# Shaping a minibinder for a restriction-modification specificity domain

The binder covers a surface formed by the target's N-terminal segment, neighboring strands and helices, where nonpolar side chains lie among charged ones. The target is a Type I restriction modification DNA specificity domain-containing protein from Veillonella, and the binder is a helical protein of 72 residues.

Target sequence: MKLYARKVVLASEAGNIERAQPGKEYPAGTYIIPLSGVNRAVCEVLMEPREVNSRFACITFKDDMHPHYLAAIMDREIDRFLTRYATGINLQMDALQKYFKVEIHTDKATRDAIGEMQRKAQEAIEYEKKVIELNKECKKYMLSNMFPD

Starting binder: SDVDEEAEELLDEFEELVEKLKKVADDPKISAKVRKMIFKSLNMALSFDPDDEDDEEELKEVIKEAKEVLAE

Folding the sequences together gives this model.
């Protein structure tokens, strides 16, 4: 891996930034940021193609970017950006075009290795959540049957 | 430089450990200890700065811990 080979680029140069178009399906790997009702909790990388509400901006990267790699780096980048450039609960497209910078590893194999590690870690979390929910359902069922009338 | 060569050797060793951790995680039924080790490795991979002496020392610690986790 080439972990130290990173560069800071403008998102608008590394990809295309547009307000989500009605009826347009955005590919996996698109990063979405709300332009109104700004909240980092709704910023996400699309893992599957879908339409996006027009209150969001969509960033589609030119290079073949692993979606889970993007998810890992964007969590770090978005907090700093929104703190500096969101105006109350609003964010201007112009601010995204001019000032949203991301630090990206220049080596594709490095990005893919990080992305796969992130994907596997996320799958382990989701599996654990699934087991917890199943155990809660089993406990609920058992308690209902412990008190028969 | 000599620093670059030492950092490259550490990164090669780290890469081997990352590949082993990824293989263990092929089954999502991994222990919390393995999962935590994967996240430590992710944080190192995302933030490592070869010009920061503290990061090089932390990488050595991450490598040591990864070996202990993988030995189980």
């Amino acid at each position: 891996m080439k972990l130290y080979a990173r560069k800071v680029v403008l998102a608008s140069e590394a990809g295309n930034i547009e307000r989500a178009q009605p009826g347009k399906e955005y590919p996996a790997g698109t990063y979405i940021i709300p332009l109104s009702g700004v909240n980092r909790a709704v910023c996400e990388v699309l893992m599957e193609p879908r339409e996006v509400n027009s209150r969001f901006a969509c960033i589609t990267f030119k290079d073949d970017m692993h979606p889970h790699y993007l998810a890992a780096i964007m969590d770090r980048e978005i907090d700093r950006f929104l703190t500096r450039y969101a105006t109350g609960i609003n964010l201007q497209m112009d601010a995204l075009q001019k000032y949203f910078k991301v630090e990206i590893h220049t080596d594709k194999a490095t990005r893919d290795a990080i992305g796969e590690m992130q994907r596997k870690a996320q799958e382990a979390i989701e599996y654990e959540k699934k087991v917890i929910e199943l155990n809660k359902e089993c406990k609920k069922y058992m308690l209902s049957n412990m008190f028969p009338d | 430089s000599d620093v670059d060569e030492e950092a490259e050797e550490l990164l090669d060793e780290f890469e081997e450990l990352v590949e082993k951790l990824k293989k263990v995680a092929d089954d999502p039924k991994i222990s919390a200890k393995v999962r935590k080790m994967i996240f430590k490795s992710l944080n190192m991979a995302l933030s490592f700065d070869p010009d920061d002496e503290d990061d090089e020392e932390e990488l050595k610690e991450v490598i040591k811990e990864a070996k202990e986790v993988l030995a189980e």

Nothing here is measured in a laboratory: structures and outcomes alike are computed. Each mutant is built from and compared with the working design, the best so far.

## 1. K22L

Q: What happens when leucine replaces this lysine in the binder's first helix?

A: The mutant far outperforms the start in silico and becomes the working design. Lysine lies against target Met117, with a backbone hydrogen bond to target Lys120. Leucine instead packs against both and target Glu116, suggesting that a nonpolar side chain suits their carbon-rich stems.

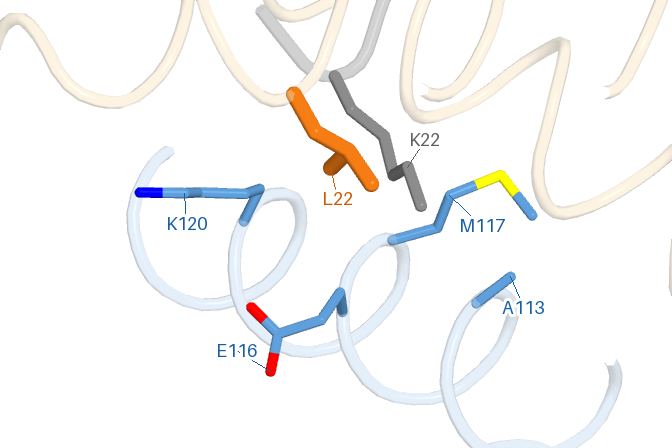
K22L, with the old side chain gray, the new one orange, and target Glu116, Met117 and Lys120 blue. The close-ups each come from a single predicted structure, whose polar contacts are dashed; the text counts only contacts that most of the models share.

## 2. L46I

Q: How does isoleucine compare with leucine in the second helix?

A: It is far inferior by the score, so leucine stays. The side chain trades target Ala72 for Ile73 and Ile114. Both residues are hydrophobic, so branching close to the backbone may be the difficulty.

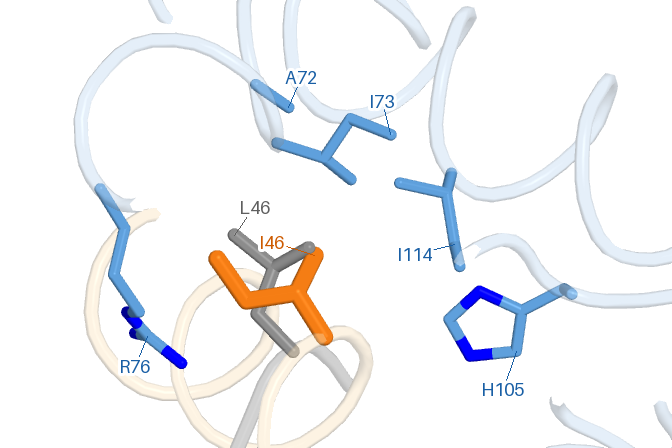
L46I beside target Ala72, Ile73 and Ile114.

## 3. P50E and E56I

Q: What follows from glutamate in a loop and isoleucine in the third helix?

A: The pair is far superior by the score, and both are kept. Binder Glu50 retains proline's contact with target Tyr4 and adds a salt bridge to target Arg6. Position 56 has no lasting target contact in either form. The charge pair is a plausible cause, though this mutant does not isolate it.

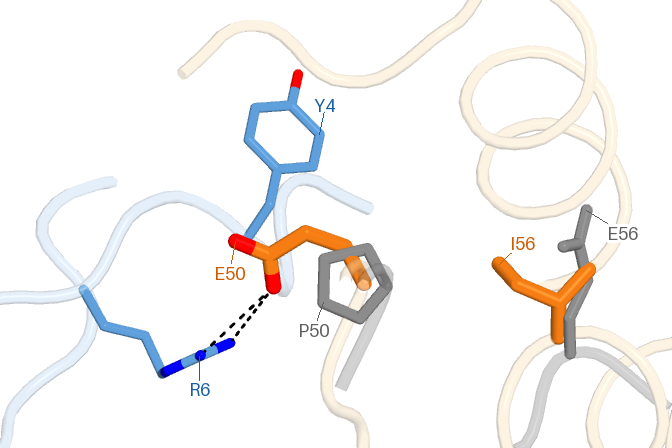
P50E and E56I, with target Tyr4 and Arg6.

## 4. E15D and L46I

Q: What if a shorter acid in the first helix accompanies L46I?

A: The mutant underperforms in silico and is dropped. Binder Asp15 preserves glutamate's packing and hydrogen bond with target Met1. Binder Ile46 only grazes target Ala72 and its neighbors, again suggesting a poorer fit, although either mutation could contribute.

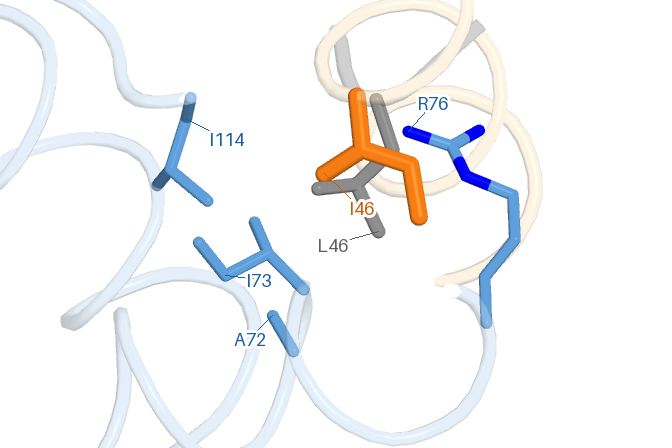
L46I near target Ala72, Ile73, Arg76 and Ile114.

## 5. F14L and P28I

Q: How does the binder fare with leucine in the first helix and isoleucine in the following loop?

A: It underperforms by a wide margin in silico, with no reliable placement on the target. In the working design, Phe14 covers target Met1 and Leu3, while binder Pro28 has no steady partner. Losing the aromatic ring or proline's stiffness could be responsible.

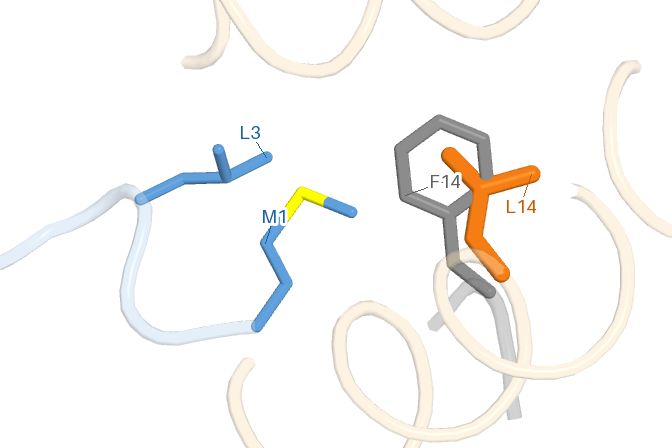
F14L overlaid on the working design's pose, beside target Met1 and Leu3.

## 6. L11I and S47V

Q: What do these beta-branched residues do in the first and second helices?

A: They make the design far inferior by the score, and its pose is uncertain. Binder Leu11 normally rests on target Leu3 and Tyr4 and shares a backbone hydrogen bond with target Met1; binder Ser47 makes no stable contact. Beta-branching may disturb that fit or the helices themselves.

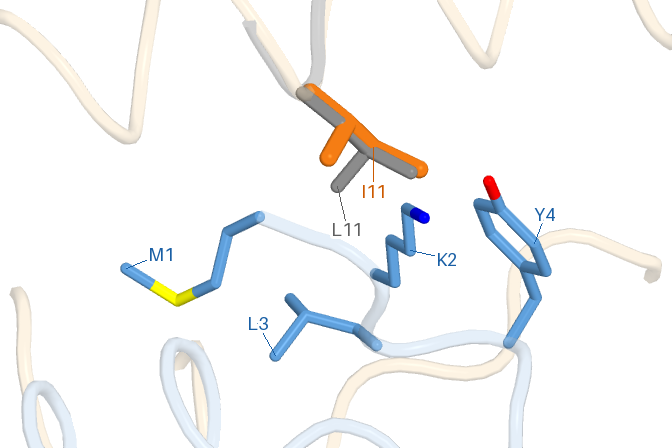
L11I overlaid on the working design's pose, near target Met1, Leu3 and Tyr4.

## 7. L11Y, I38M, F39G and E50L

Q: What comes of changing two helices and a loop together?

A: This mutant greatly underperforms in silico. Binder Tyr11 and Met38 keep their predecessors' packing partners, but the backbone bond from position 11 to target Met1 disappears. Glycine gives up target Ala121 and Ile125, and leucine cannot form the bridge to target Arg6. Glycine may also loosen the second helix, so the blame cannot be assigned.

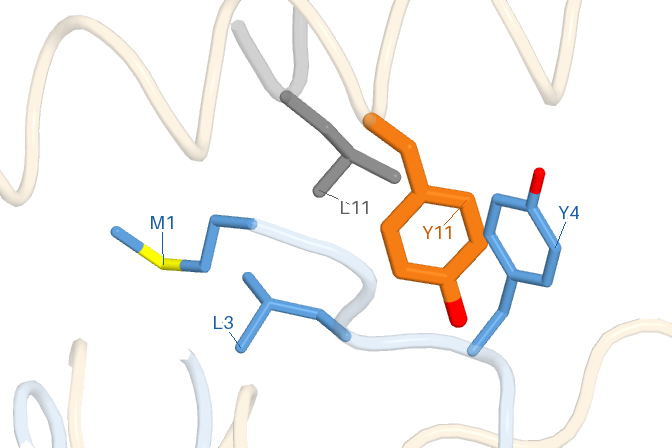
L11Y against target Met1, Leu3 and Tyr4.

## 8. F14L, S31N, F39I and L42R

Q: What if two rings go, a loop gains asparagine and the second helix gains arginine?

A: By the score, the result is far inferior. No dependable pose emerges, so the new contacts are unknown. Binder Leu42 ordinarily sits against target Met117 and Gln118, where a long, charged arginine may be hard to bury. Both lost rings also touch the target in the working design.

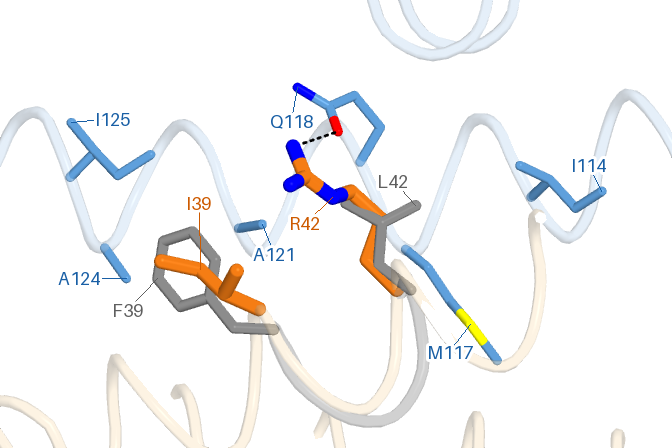
L42R and F39I, with target Met117, Gln118, Ala121 and Ile125.

## 9. E50P

Q: What does returning proline to this loop do?

A: It underperforms in silico, so glutamate stays. Proline still touches target Tyr4, but the bridge to target Arg6 goes, as does binder Glu8's hydrogen bond to that tyrosine. Because binder Ile56 remains, this isolates a predicted benefit of Glu50.

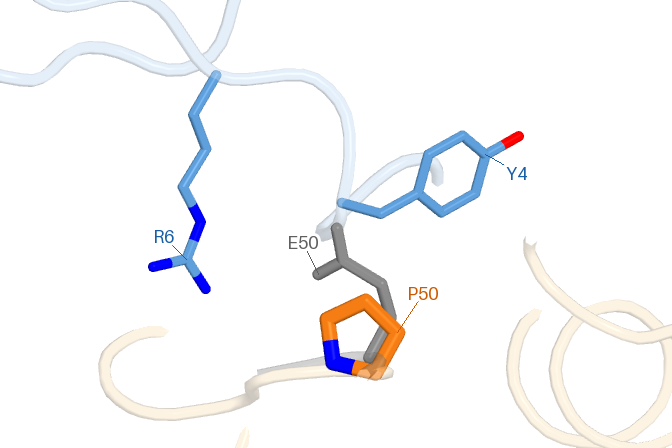
E50P beside target Tyr4 and Arg6.

## 10. E8M, L22G, L46F and E50A

Q: How do three helix mutations and a loop alanine combine?

A: They prove far inferior by the score. The pose shifts, and binder Phe46 reaches beyond target Ala72 to residues including Tyr69 and His105. Meanwhile, methionine loses the hydrogen bond to target Tyr4, glycine loses leucine's packing around target Met117, and alanine loses the bridge to target Arg6. Broader contact at one position does not ensure a better design.

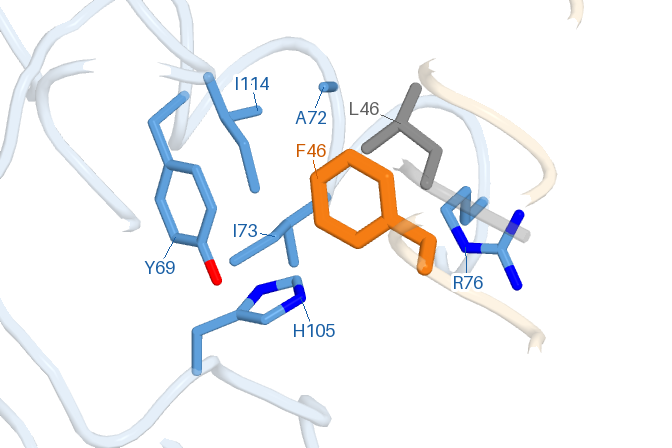
L46F among target Tyr69, Ala72, Arg76, His105 and Ile114.

## 11. V3W, F14I, V18A and P28V

Q: What results from reshaping the first helix and its flanking loops?

A: The mutant underperforms heavily in silico and cannot be placed with confidence. In the working design, Val3 meets target Tyr4, Phe14 covers target Met1 and Leu3, and binder Val18 spans target Met1 and Met117. Shrinking the latter two side chains may hollow out this nonpolar cluster.

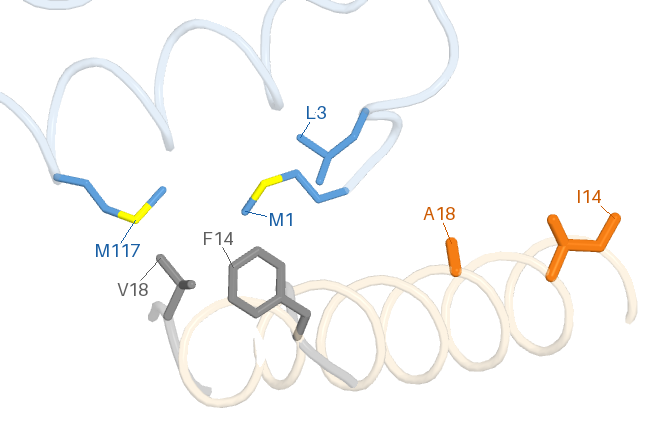
F14I and V18A overlaid on the working design's pose, with target Met1, Leu3 and Met117.

## 12. I38A

Q: What is the effect of a single alanine here in the second helix?

A: The design becomes far inferior by the score, with no trustworthy pose. Binder Ile38 lies against target Met117 and Lys120, and alanine's methyl group is probably too small to fill that space.

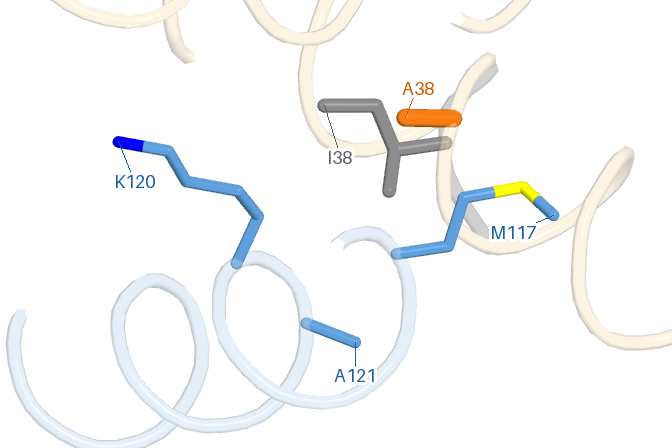
I38A overlaid on the working design's pose, facing target Met117, Lys120 and Ala121.

## 13. F48D and E50D

Q: How do two aspartates fare in the loop after the second helix?

A: They underperform sharply in silico, leaving the pose unresolved. Binder Phe48 normally touches target Leu3 and makes a backbone hydrogen bond to target Arg6. Aspartate is a poor substitute for a nonpolar ring, and at position 50 it may be too short for the salt bridge.

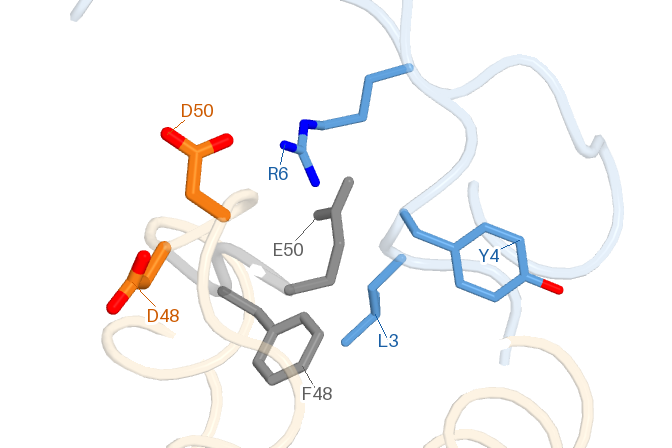
F48D and E50D overlaid on the working design's pose, near target Leu3, Tyr4 and Arg6.

## 14. V3I, D26W, I38Y and S47Q

Q: What happens with larger side chains in two loops and the second helix?

A: This combination is far inferior by the score, and its placement is unreliable. Tryptophan cannot keep binder Asp26's salt bridge to target Lys120, and tyrosine may crowd isoleucine's place beside target Met117. Neither explanation is tested alone.

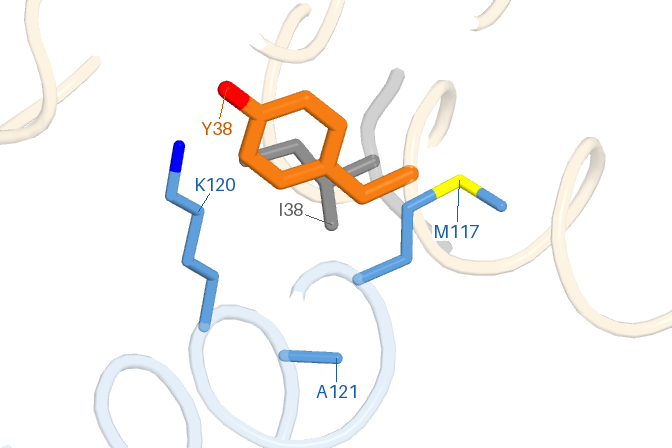
I38Y beside target Met117, Lys120 and Ala121.

## 15. A7I, L17A, D27K and F39I

Q: What about two first-helix mutations, a loop charge reversal and isoleucine in the second helix?

A: The mutant outperforms the working design in silico, and all four carry forward. Binder positions 7, 17 and 27 lack steady target contacts before and after. Binder Ile39 merely brushes target Ala121, whereas phenylalanine covers it and target Ile125, and binder Arg35 gains packing against target Glu128. These contacts do not readily explain the gain.

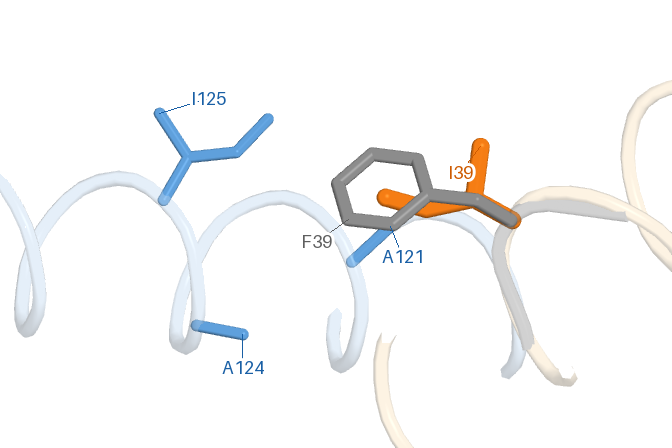
F39I near target Ala121, Ala124 and Ile125.

## 16. V3E and L42A

Q: How does the design respond to glutamate near its N-terminus and alanine in the second helix?

A: It is inferior by the score, and neither mutation is kept. Glutamate loses valine's contact with target Tyr4, while alanine reaches target Met117 but no longer Gln118. Reduced packing at either site could explain the decline.

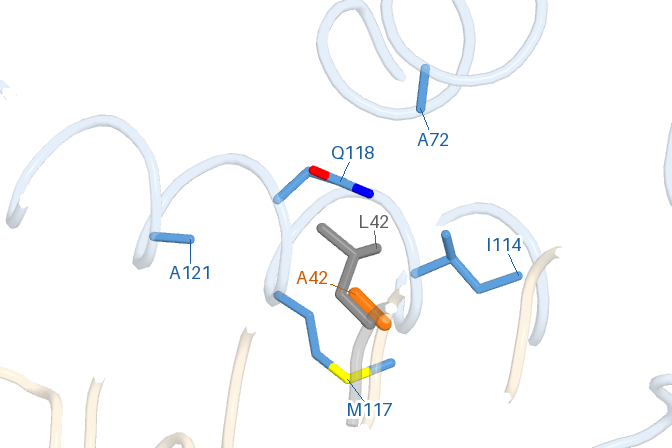
L42A beside target Met117 and Gln118.

## The resulting design and the target's preferences

Mutant 15 is the best overall, far superior to the start by the score, with a confidently predicted interface. It carries A7I, L17A, K22L, D27K, F39I, P50E and E56I.

Final binder: SDVDEEIEELLDEFEEAVEKLLKVADKPKISAKVRKMIIKSLNMALSFDEDDEDDIEELKEVIKEAKEVLAE

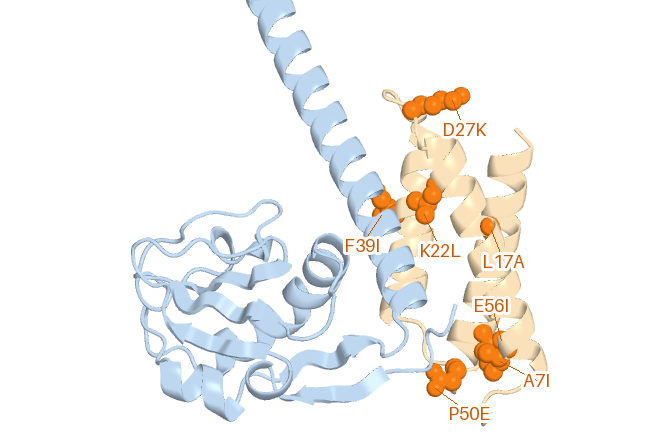
The final complex, with the target pale blue, the binder pale orange and side chains that differ from the start as orange spheres.

The predictions favor nonpolar side chains over two adjoining patches. Binder Val18, Leu22, Ile38 and Leu42 surround target Met117, while binder Val3, Leu11, Phe14 and Phe48 cover target Met1, Leu3 and Tyr4. Complementary charges complete the modelled interface: binder Glu50, Asp26 and Arg35 pair with target Arg6, Lys120 and Glu128, respectively.

Single mutations give the firmest guidance for the binder, favoring leucine over lysine at 22, isoleucine over alanine at 38, leucine over isoleucine at 46 and glutamate over proline at 50. Combined mutants argue more tentatively against removing the rings at 14 and 48, or placing a charged or tiny side chain at 42, whereas the ring at 39 appears dispensable in the final design.